Researcher: The target is protoporphyrinogen IX dehydrogenase [quinone] from Synechococcales, possibly just one domain of it, and the binder is a 65-residue miniprotein.

Target sequence: MFWRKSKLLILYSTVDGHTKDICNYIYKKLKGRKKVSIISVEDSDKYDLSDFEEIVIGASVRYGYHRKNVYKFIQQNIEKLEQVKTAFFSLNLTARKTEKSTPETNPYVIKFLKKVKWEPTIKEVFAGRLDYPSLDTLNKLAILFIMFITNGPKDTSKTYELTDWKKVDNLIKSISKF

Starting binder: MSPEAGLSPAERREWRAALELLRRPEIRAAVERIMRFYLHPDDLEPAVAGVRGLLRMVEREDAAQ

In silico complex, binder last:
């Protein structure tokens, strides 16, 4: 009678949709235990954040940085974010390398969290997806040479799932304990 | 050691086609601009230097027959 699900907001900021796919996976795993809403960070002004007890933010890297809209959201809502349980995860291909695979070793996560001056309750980083067939010729060529230099995936007929999904499941387990 | 070592026949074909395109200076410039989309500025100059090094290595292998 008196037990009720906590209200969780998941916000994504994505370039290619893979961040949204991870957020949908988190939703699917948690919807039986929490009242979950998923929105793009661009739509956040349509929601009253005071309605949510827990907030998850997922962001991918563009132009060597996370997108401006996620910086703006965190800075405008920092007081609320510091009052609730939060998780942050970043998608960027450098996390495929063991030496950059944690939020404490990944340069994009370190630089981002330092810039926004925010300490999430949980933080993570995932490598994401490399979908060569979806790239136009010049983008494919650029990525191919980056991968040759860094000894990464090089078969341009393939889509590579580089995310460590065990780490995603561990993140979900941690969020479930909020 | 050849950058083609360990490549499948399909990968080797793609690699050779990619290198032929990069021999064109305007293509290299366009690729470098796109690499800024995917790379942090601190990583960009090493990546550009790496591309140029790969081209030199393959050119030496071709000359050696």
């Amino acid at each position: 009678m008196f037990w009720r699900k906590s209200k969780l907001l998941i916000l994504y900021s994505t370039v290619d949709g893979h961040t949204k796919d991870i957020c949908n996976y988190i939703y699917k795993k948690l919807k039986g235990r929490k009242k979950v809403s998923i929105i793009s960070v661009e739509d956040s002004d349509k929601y009253d954040l005071s309605d949510f007890e827990e907030i998850v933010i997922g962001a991918s890297v563009r132009y060597g940085y996370h997108r401006k809209n996620v910086y703006k959201f965190i800075q405008q809502n920092i007081e609320k974010l510091e009052q609730v349980k939060t998780a942050f995860f970043s998608l960027n291909l450098t996390a495929r390398k063991t030496e950059k695979s944690t939020p404490e070793t990944n340069p994009y996560v370190i630089k981002f969290l330092k810039k926004v001056k925010w300490e999430p309750t949980i933080k993570e980083v995932f490598a994401g997806r490399l979908d060569y067939p979806s790239l136009d010729t010049l983008n494919k060529l650029a990525i191919l040479f980056i991968m040759f230099i860094t000894n990464g995936p090089k078969d341009t007929s393939k889509t590579y799932e580089l995310t460590d999904w065990k780490k995603v499941d561990n993140l979900i387990k941690s969020i479930s304990k909020f | 050691m050849s950058p083609e070592a360990g490549l499948s026949p399909a990968e080797r074909r793609e690699w050779r086609a990619a290198l032929e395109l990069l021999r064109r200076p305007e293509i290299r410039a366009a690729v470098e601009r796109i690499m800024r989309f995917y790379l942090h500025p601190d990583d960009l100059e090493p990546a550009v230097a790496g591309v140029r090094g790969l081209l030199r290595m393959v050119e030496r292998e071709d000359a050696a027959q």

What is the site like?

Modeller: It is largely hydrophobic, centred on a target helix bearing Leu138, Leu141, Ala142, Phe145, Phe148 and Ile149. Nearby lie the target's Tyr108, Lys111 and loops around Tyr63 and Lys154. Every structure and binding effect we discuss is computed, not measured.

Researcher: Each variant is compared with the best design so far, the reference. What does W15L do, in the binder's first helix?

Modeller: Trp15 rests against the target's Phe145 and Phe148. The mutation is predicted to weaken binding, and no reliable pose emerges. The smaller leucine may cover those rings less well in this design.

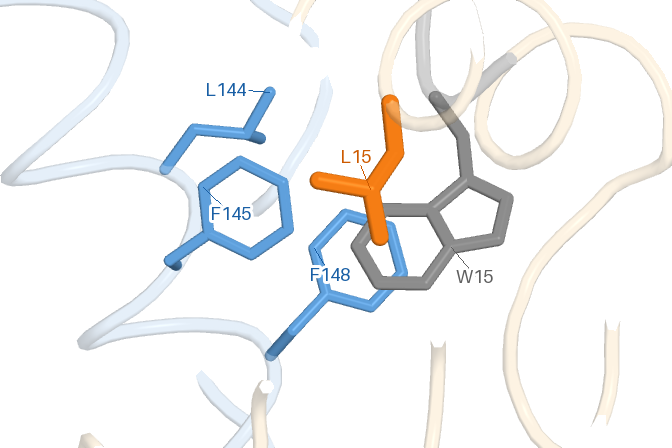
W15L beside target Leu144, Phe145 and Phe148, with the old side chain gray, the new one orange and target residues blue. Only one of the repeated predictions is pictured each time, with dashes for its possible hydrogen bonds; some don't hold up in repeat predictions, and the text doesn't count them.

Researcher: And G50I, in the third helix?

Modeller: Gly50 only grazes the target's Ile149. Predicted binding is essentially unchanged. Isoleucine does pack against Ile149, but that contact apparently adds little, and the reference stays.

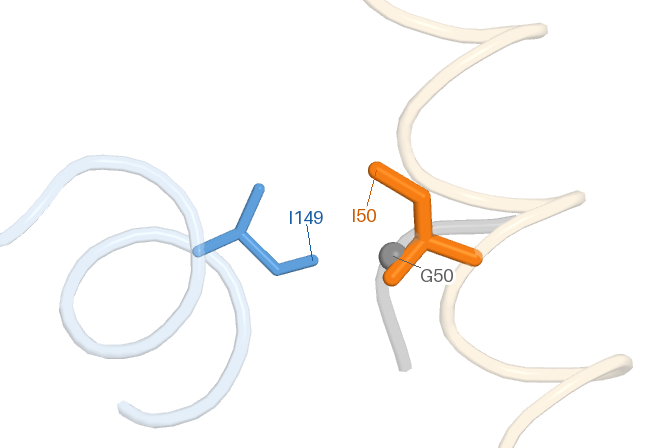
G50I beside target Ile149.

Researcher: What about A47L, a turn earlier?

Modeller: Ala47 also just brushes the target's Ile149. The modelled interaction gets weaker, and the binder's placement becomes uncertain. There may be too little room for leucine.

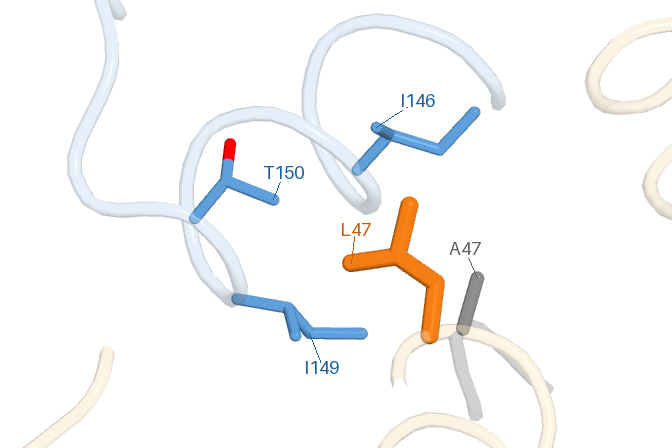
A47L near target Ile146, Ile149 and Thr150.

Researcher: How do A30L and Y38S fare together in the second helix?

Modeller: Ala30 sits against the target's Leu138, while Tyr38 hydrogen-bonds to its Asn139 and packs against Ile143. Predicted binding is reduced, with no dependable pose. Serine probably cannot match tyrosine's reach, but crowding by Leu30 could also be responsible.

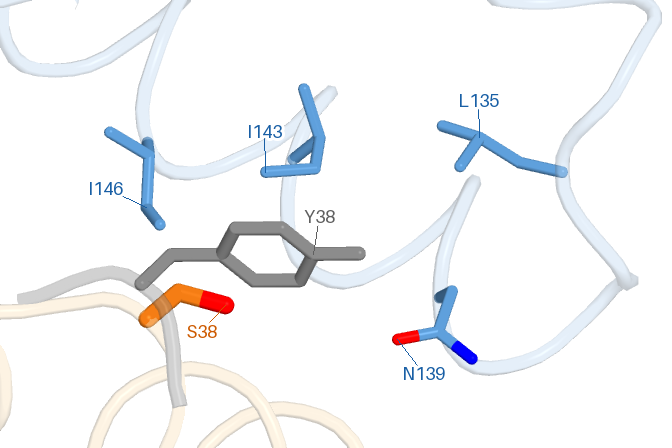
Y38S near target Leu135, Asn139, Ile143 and Ile146.

Researcher: And P41W, at the start of the third helix?

Modeller: Pro41 lightly touches the target's Tyr65. Tryptophan is predicted to weaken binding and leaves the pose unresolved. Proline restricts the backbone and suits the start of a helix, so its shape may matter more than extra surface.

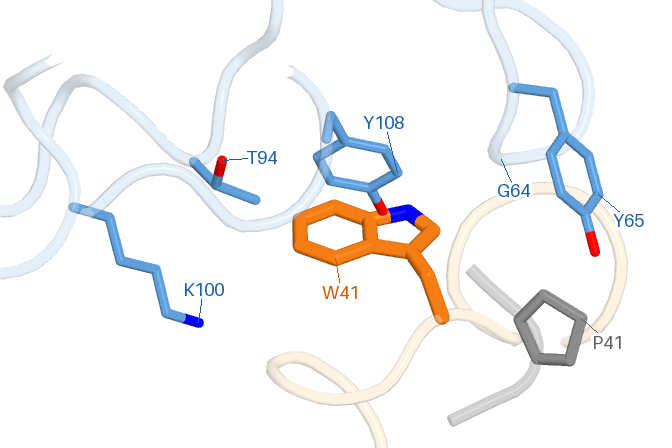
P41W near target Gly64, Tyr65 and Tyr108.

Researcher: What happens when W15L is combined with F37G?

Modeller: Trp15 contacts the target's Phe145 and Phe148, and Phe37, in the second helix, leans on its Tyr63. The modelled interaction gets stronger, making this the reference. Leu15 retains both phenylalanine contacts, and Gly37 forms a backbone-to-backbone hydrogen bond with the target's Gly64. Since W15L alone did worse, F37G probably drives the gain, perhaps by letting the backbones approach.

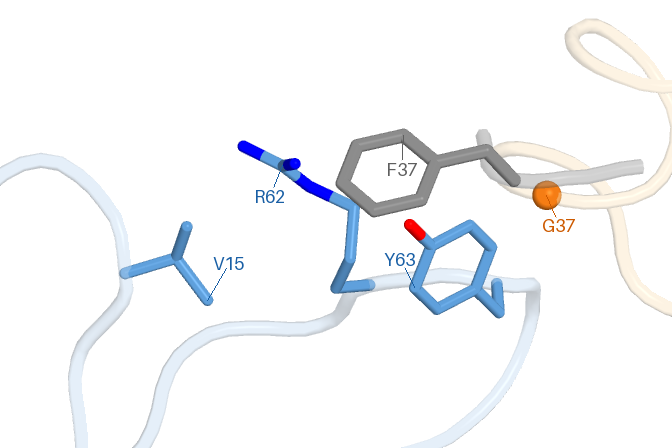
F37G near target Arg62 and Tyr63.

Researcher: What does E14Q do in the first helix?

Modeller: Glu14 touches and hydrogen-bonds to the target's Thr156. Predicted binding is improved, and the mutation is kept. Gln14 packs against the target's Leu144 and Phe148 and hydrogen-bonds to its Lys154 backbone, though binder Leu7 loses contact with that lysine. A neutral amide plausibly suits this hydrophobic edge, near the target's acidic Asp155, better than a negative charge.

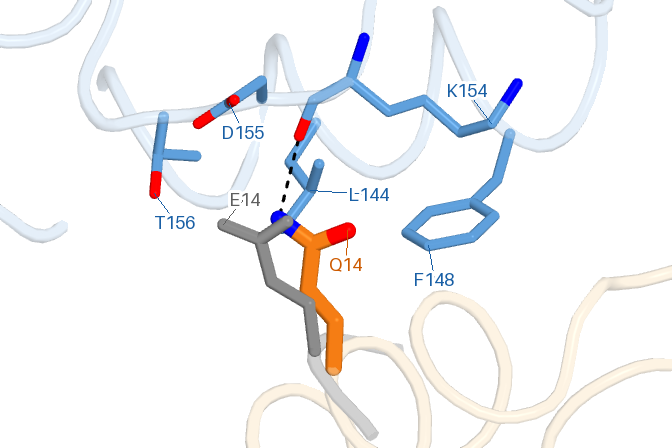
E14Q among target Leu144, Phe148, Lys154, Asp155 and Thr156.

Researcher: And E59I, late in the third helix?

Modeller: Glu59 has no lasting contact with the target. Predicted binding stays about level, so the reference stands. Isoleucine finds no partner either, which may explain it. Elsewhere, binder Val31 gains contact with the target's Phe145, and binder Tyr38 loses a backbone hydrogen bond to Tyr108.

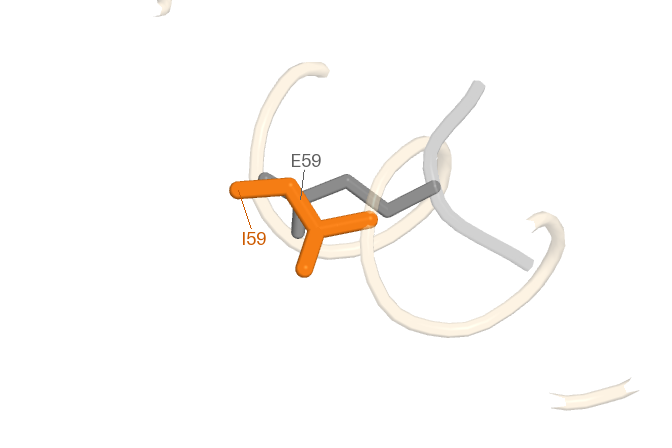
E59I, with no target residue close enough to draw.

Researcher: What about H40F, in the loop after the second helix?

Modeller: His40 lies against the target's Tyr108 and Lys111, with a backbone hydrogen bond to Tyr108. The modelled interaction is much the same, and histidine stays. Phenylalanine preserves those contacts and adds the target's Pro107, while binder Glu11 leaves Lys154. Either flat ring seems to serve.

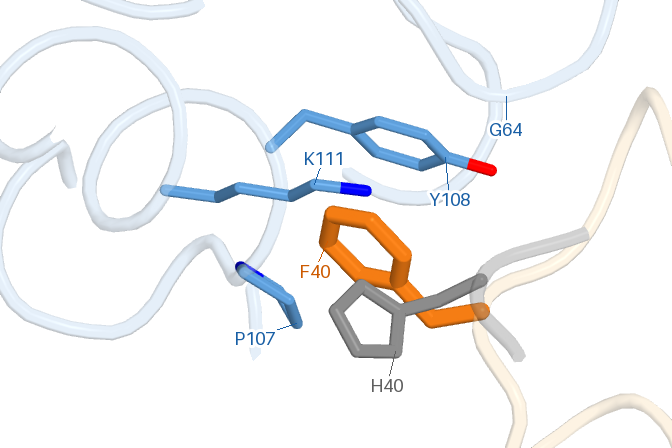
H40F near target Pro107, Tyr108 and Lys111.

Researcher: And its neighbour, L39Y?

Modeller: Leu39 nestles against the target's Ile146. This mutation is predicted to weaken binding. Tyrosine still contacts Ile146, and binder Val31 gains Phe145, so the contacts do not explain the loss.

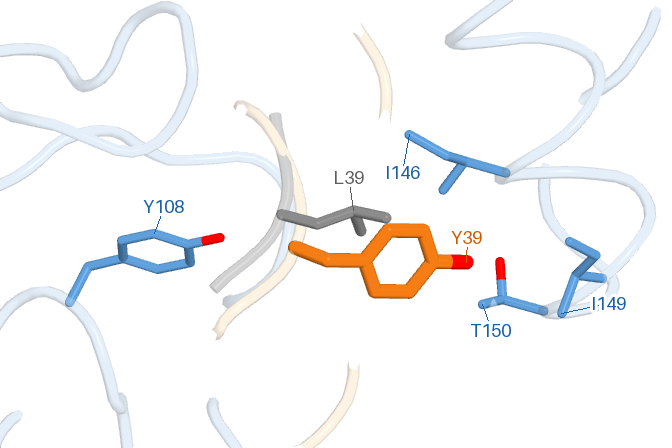
L39Y near target Tyr108, Ile146, Ile149 and Thr150.

Researcher: How does Y38W do alongside P41L?

Modeller: Tyr38 hydrogen-bonds to the target's Asn139, packs against Ile143, and bonds to Tyr108 through its backbone. Pro41 skims the target's Tyr65. Predicted binding is greatly reduced, and no trustworthy pose remains. Losing the tyrosine hydroxyl, losing proline's rigidity or adding bulk could each contribute.

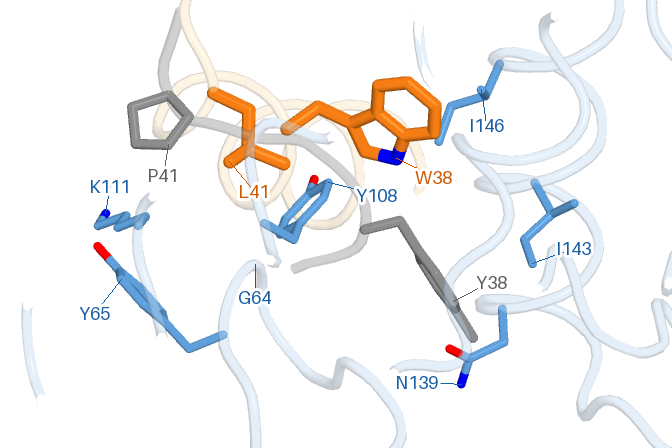
Y38W and P41L near target Tyr65, Tyr108, Asn139 and Ile143.

Researcher: What about P3V, in the binder's opening loop, with G50I?

Modeller: Pro3 has no persistent target contact, and Gly50 hardly reaches the target's Ile149. The pair is predicted to strengthen binding, and both enter the reference. Val3 settles against the target's Phe148 and Ile50 against Ile149, extending the hydrophobic coverage. G50I alone was neutral in an earlier design, which points to valine, although the two may cooperate.

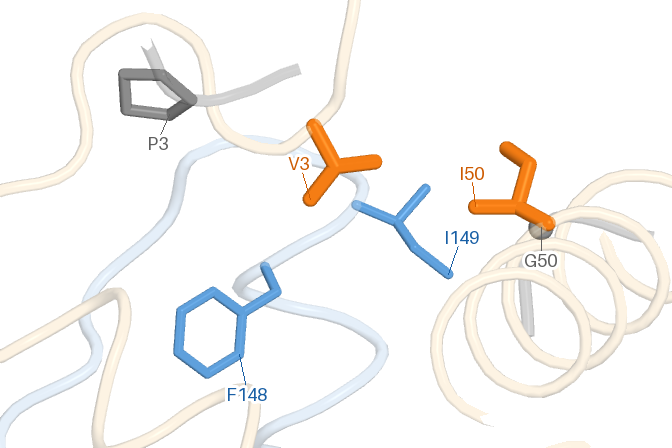
P3V and G50I beside target Phe148 and Ile149.

Researcher: And I34A, in the second helix?

Modeller: Ile34 packs against the target's Leu138, Asn139 and Ala142. The modelled interaction gets stronger, so this becomes the reference. Alanine scarcely touches those residues, but binder Val31 now reaches Phe145 and binder Tyr38 packs against Asn139. Removing bulk may let the helix seat better.

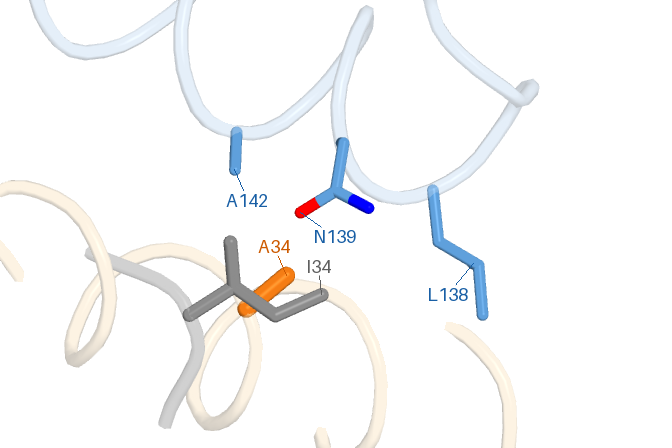
I34A beside target Leu138, Asn139 and Ala142.

Researcher: What does P41A do?

Modeller: By now Pro41 rests against the target's Tyr65. The modelled interaction gets much weaker, and the binder cannot be placed reliably. Small and large replacements have both fared poorly, suggesting that proline's ring or backbone constraint matters, rather than crowding alone.

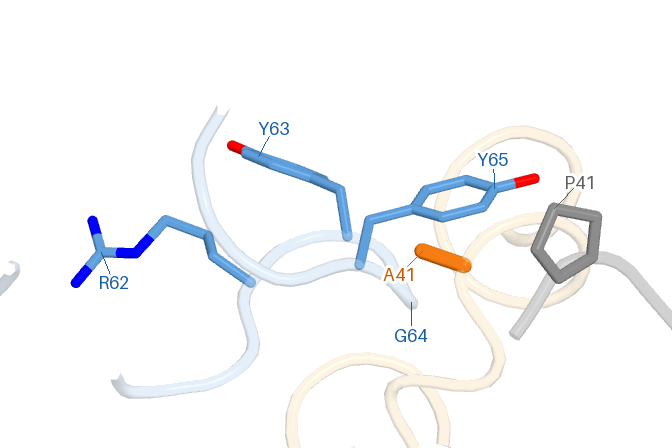
P41A near target Arg62, Tyr63, Gly64 and Tyr65.

Researcher: And Q14L with L19M, both in the first helix?

Modeller: Gln14 contacts the target's Leu144 and Phe148 and hydrogen-bonds to its Lys154 backbone, while Leu19 lies on its Phe145. Predicted binding falls sharply. The binder adopts a different pose, with Leu14 merely brushing the target's Thr137 and Leu141, and Met19 lacking a stable partner. Leucine cannot make the amide's hydrogen bond, which may have anchored the helix, but either mutation could be responsible.

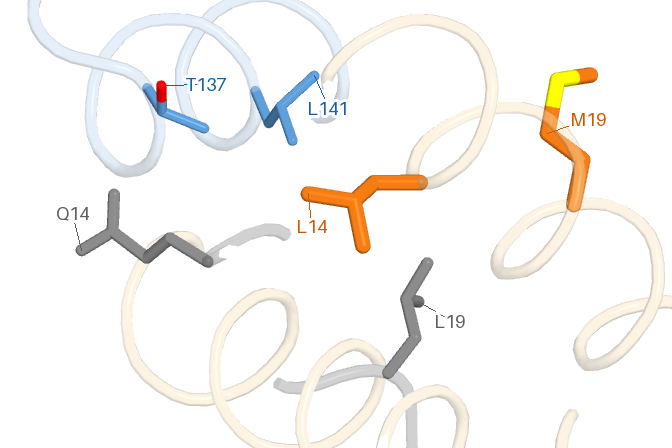
Q14L and L19M, with target Thr137 and Leu141.

Researcher: What about A18V with D43R?

Modeller: Ala18, in the first helix, sits against the target's Phe145, while Asp43, in the third, has no regular target contact. Together they are predicted to weaken binding. Val18 contacts the target's Leu141 and Leu144 instead, and Arg43 finds no partner. Binder Leu19, Leu22 and Val31 lose Phe145, while Ile50 and Leu54 gain it. Valine's branching may disturb the packing around that ring, though a role for arginine cannot be excluded.

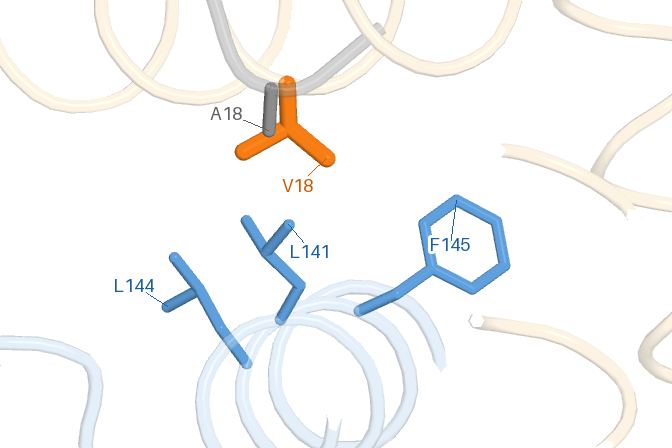
A18V near target Leu141, Leu144 and Phe145.

Researcher: Which design is best overall?

Modeller: The one carrying P3V, E14Q, W15L, I34A, F37G and G50I. Its predicted binding is greatly improved over the start, and its interface is modelled with confidence.

Final binder: MSVEAGLSPAERRQLRAALELLRRPEIRAAVERAMRGYLHPDDLEPAVAIVRGLLRMVEREDAAQ

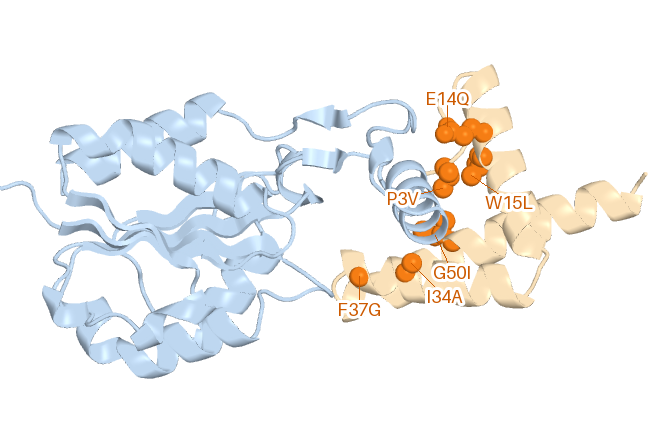
The final complex, with the target pale blue, the binder pale orange and side chains that differ from the start as orange spheres.

Researcher: So what does this target want from a binder?

Modeller: The predictions favor close hydrophobic packing along the target helix. Binder Leu15, Ala18, Leu19, Leu22, Val31 and Val51 surround its Phe145, while Val3, Leu7 and Leu15 cover Phe148. Binder Met35 and Leu39 meet Ile146, and Ile50 meets Ile149.

They also favor small residues at binder positions 34 and 37, with Gly37 finally bonding to the target's Tyr63 backbone. Polar anchors come from Gln14, bonded to the target's Lys154 backbone, and Tyr38, bonded to its Asn139. Position 40 accepts histidine or phenylalanine, whereas position 41 prefers proline.

Avoid replacing that proline or adding bulk at binder positions 39 and 47. Replacing Gln14 with leucine, changing Tyr38, or enlarging Ala18 or Ala30 also looks risky, though that evidence comes only from paired mutations.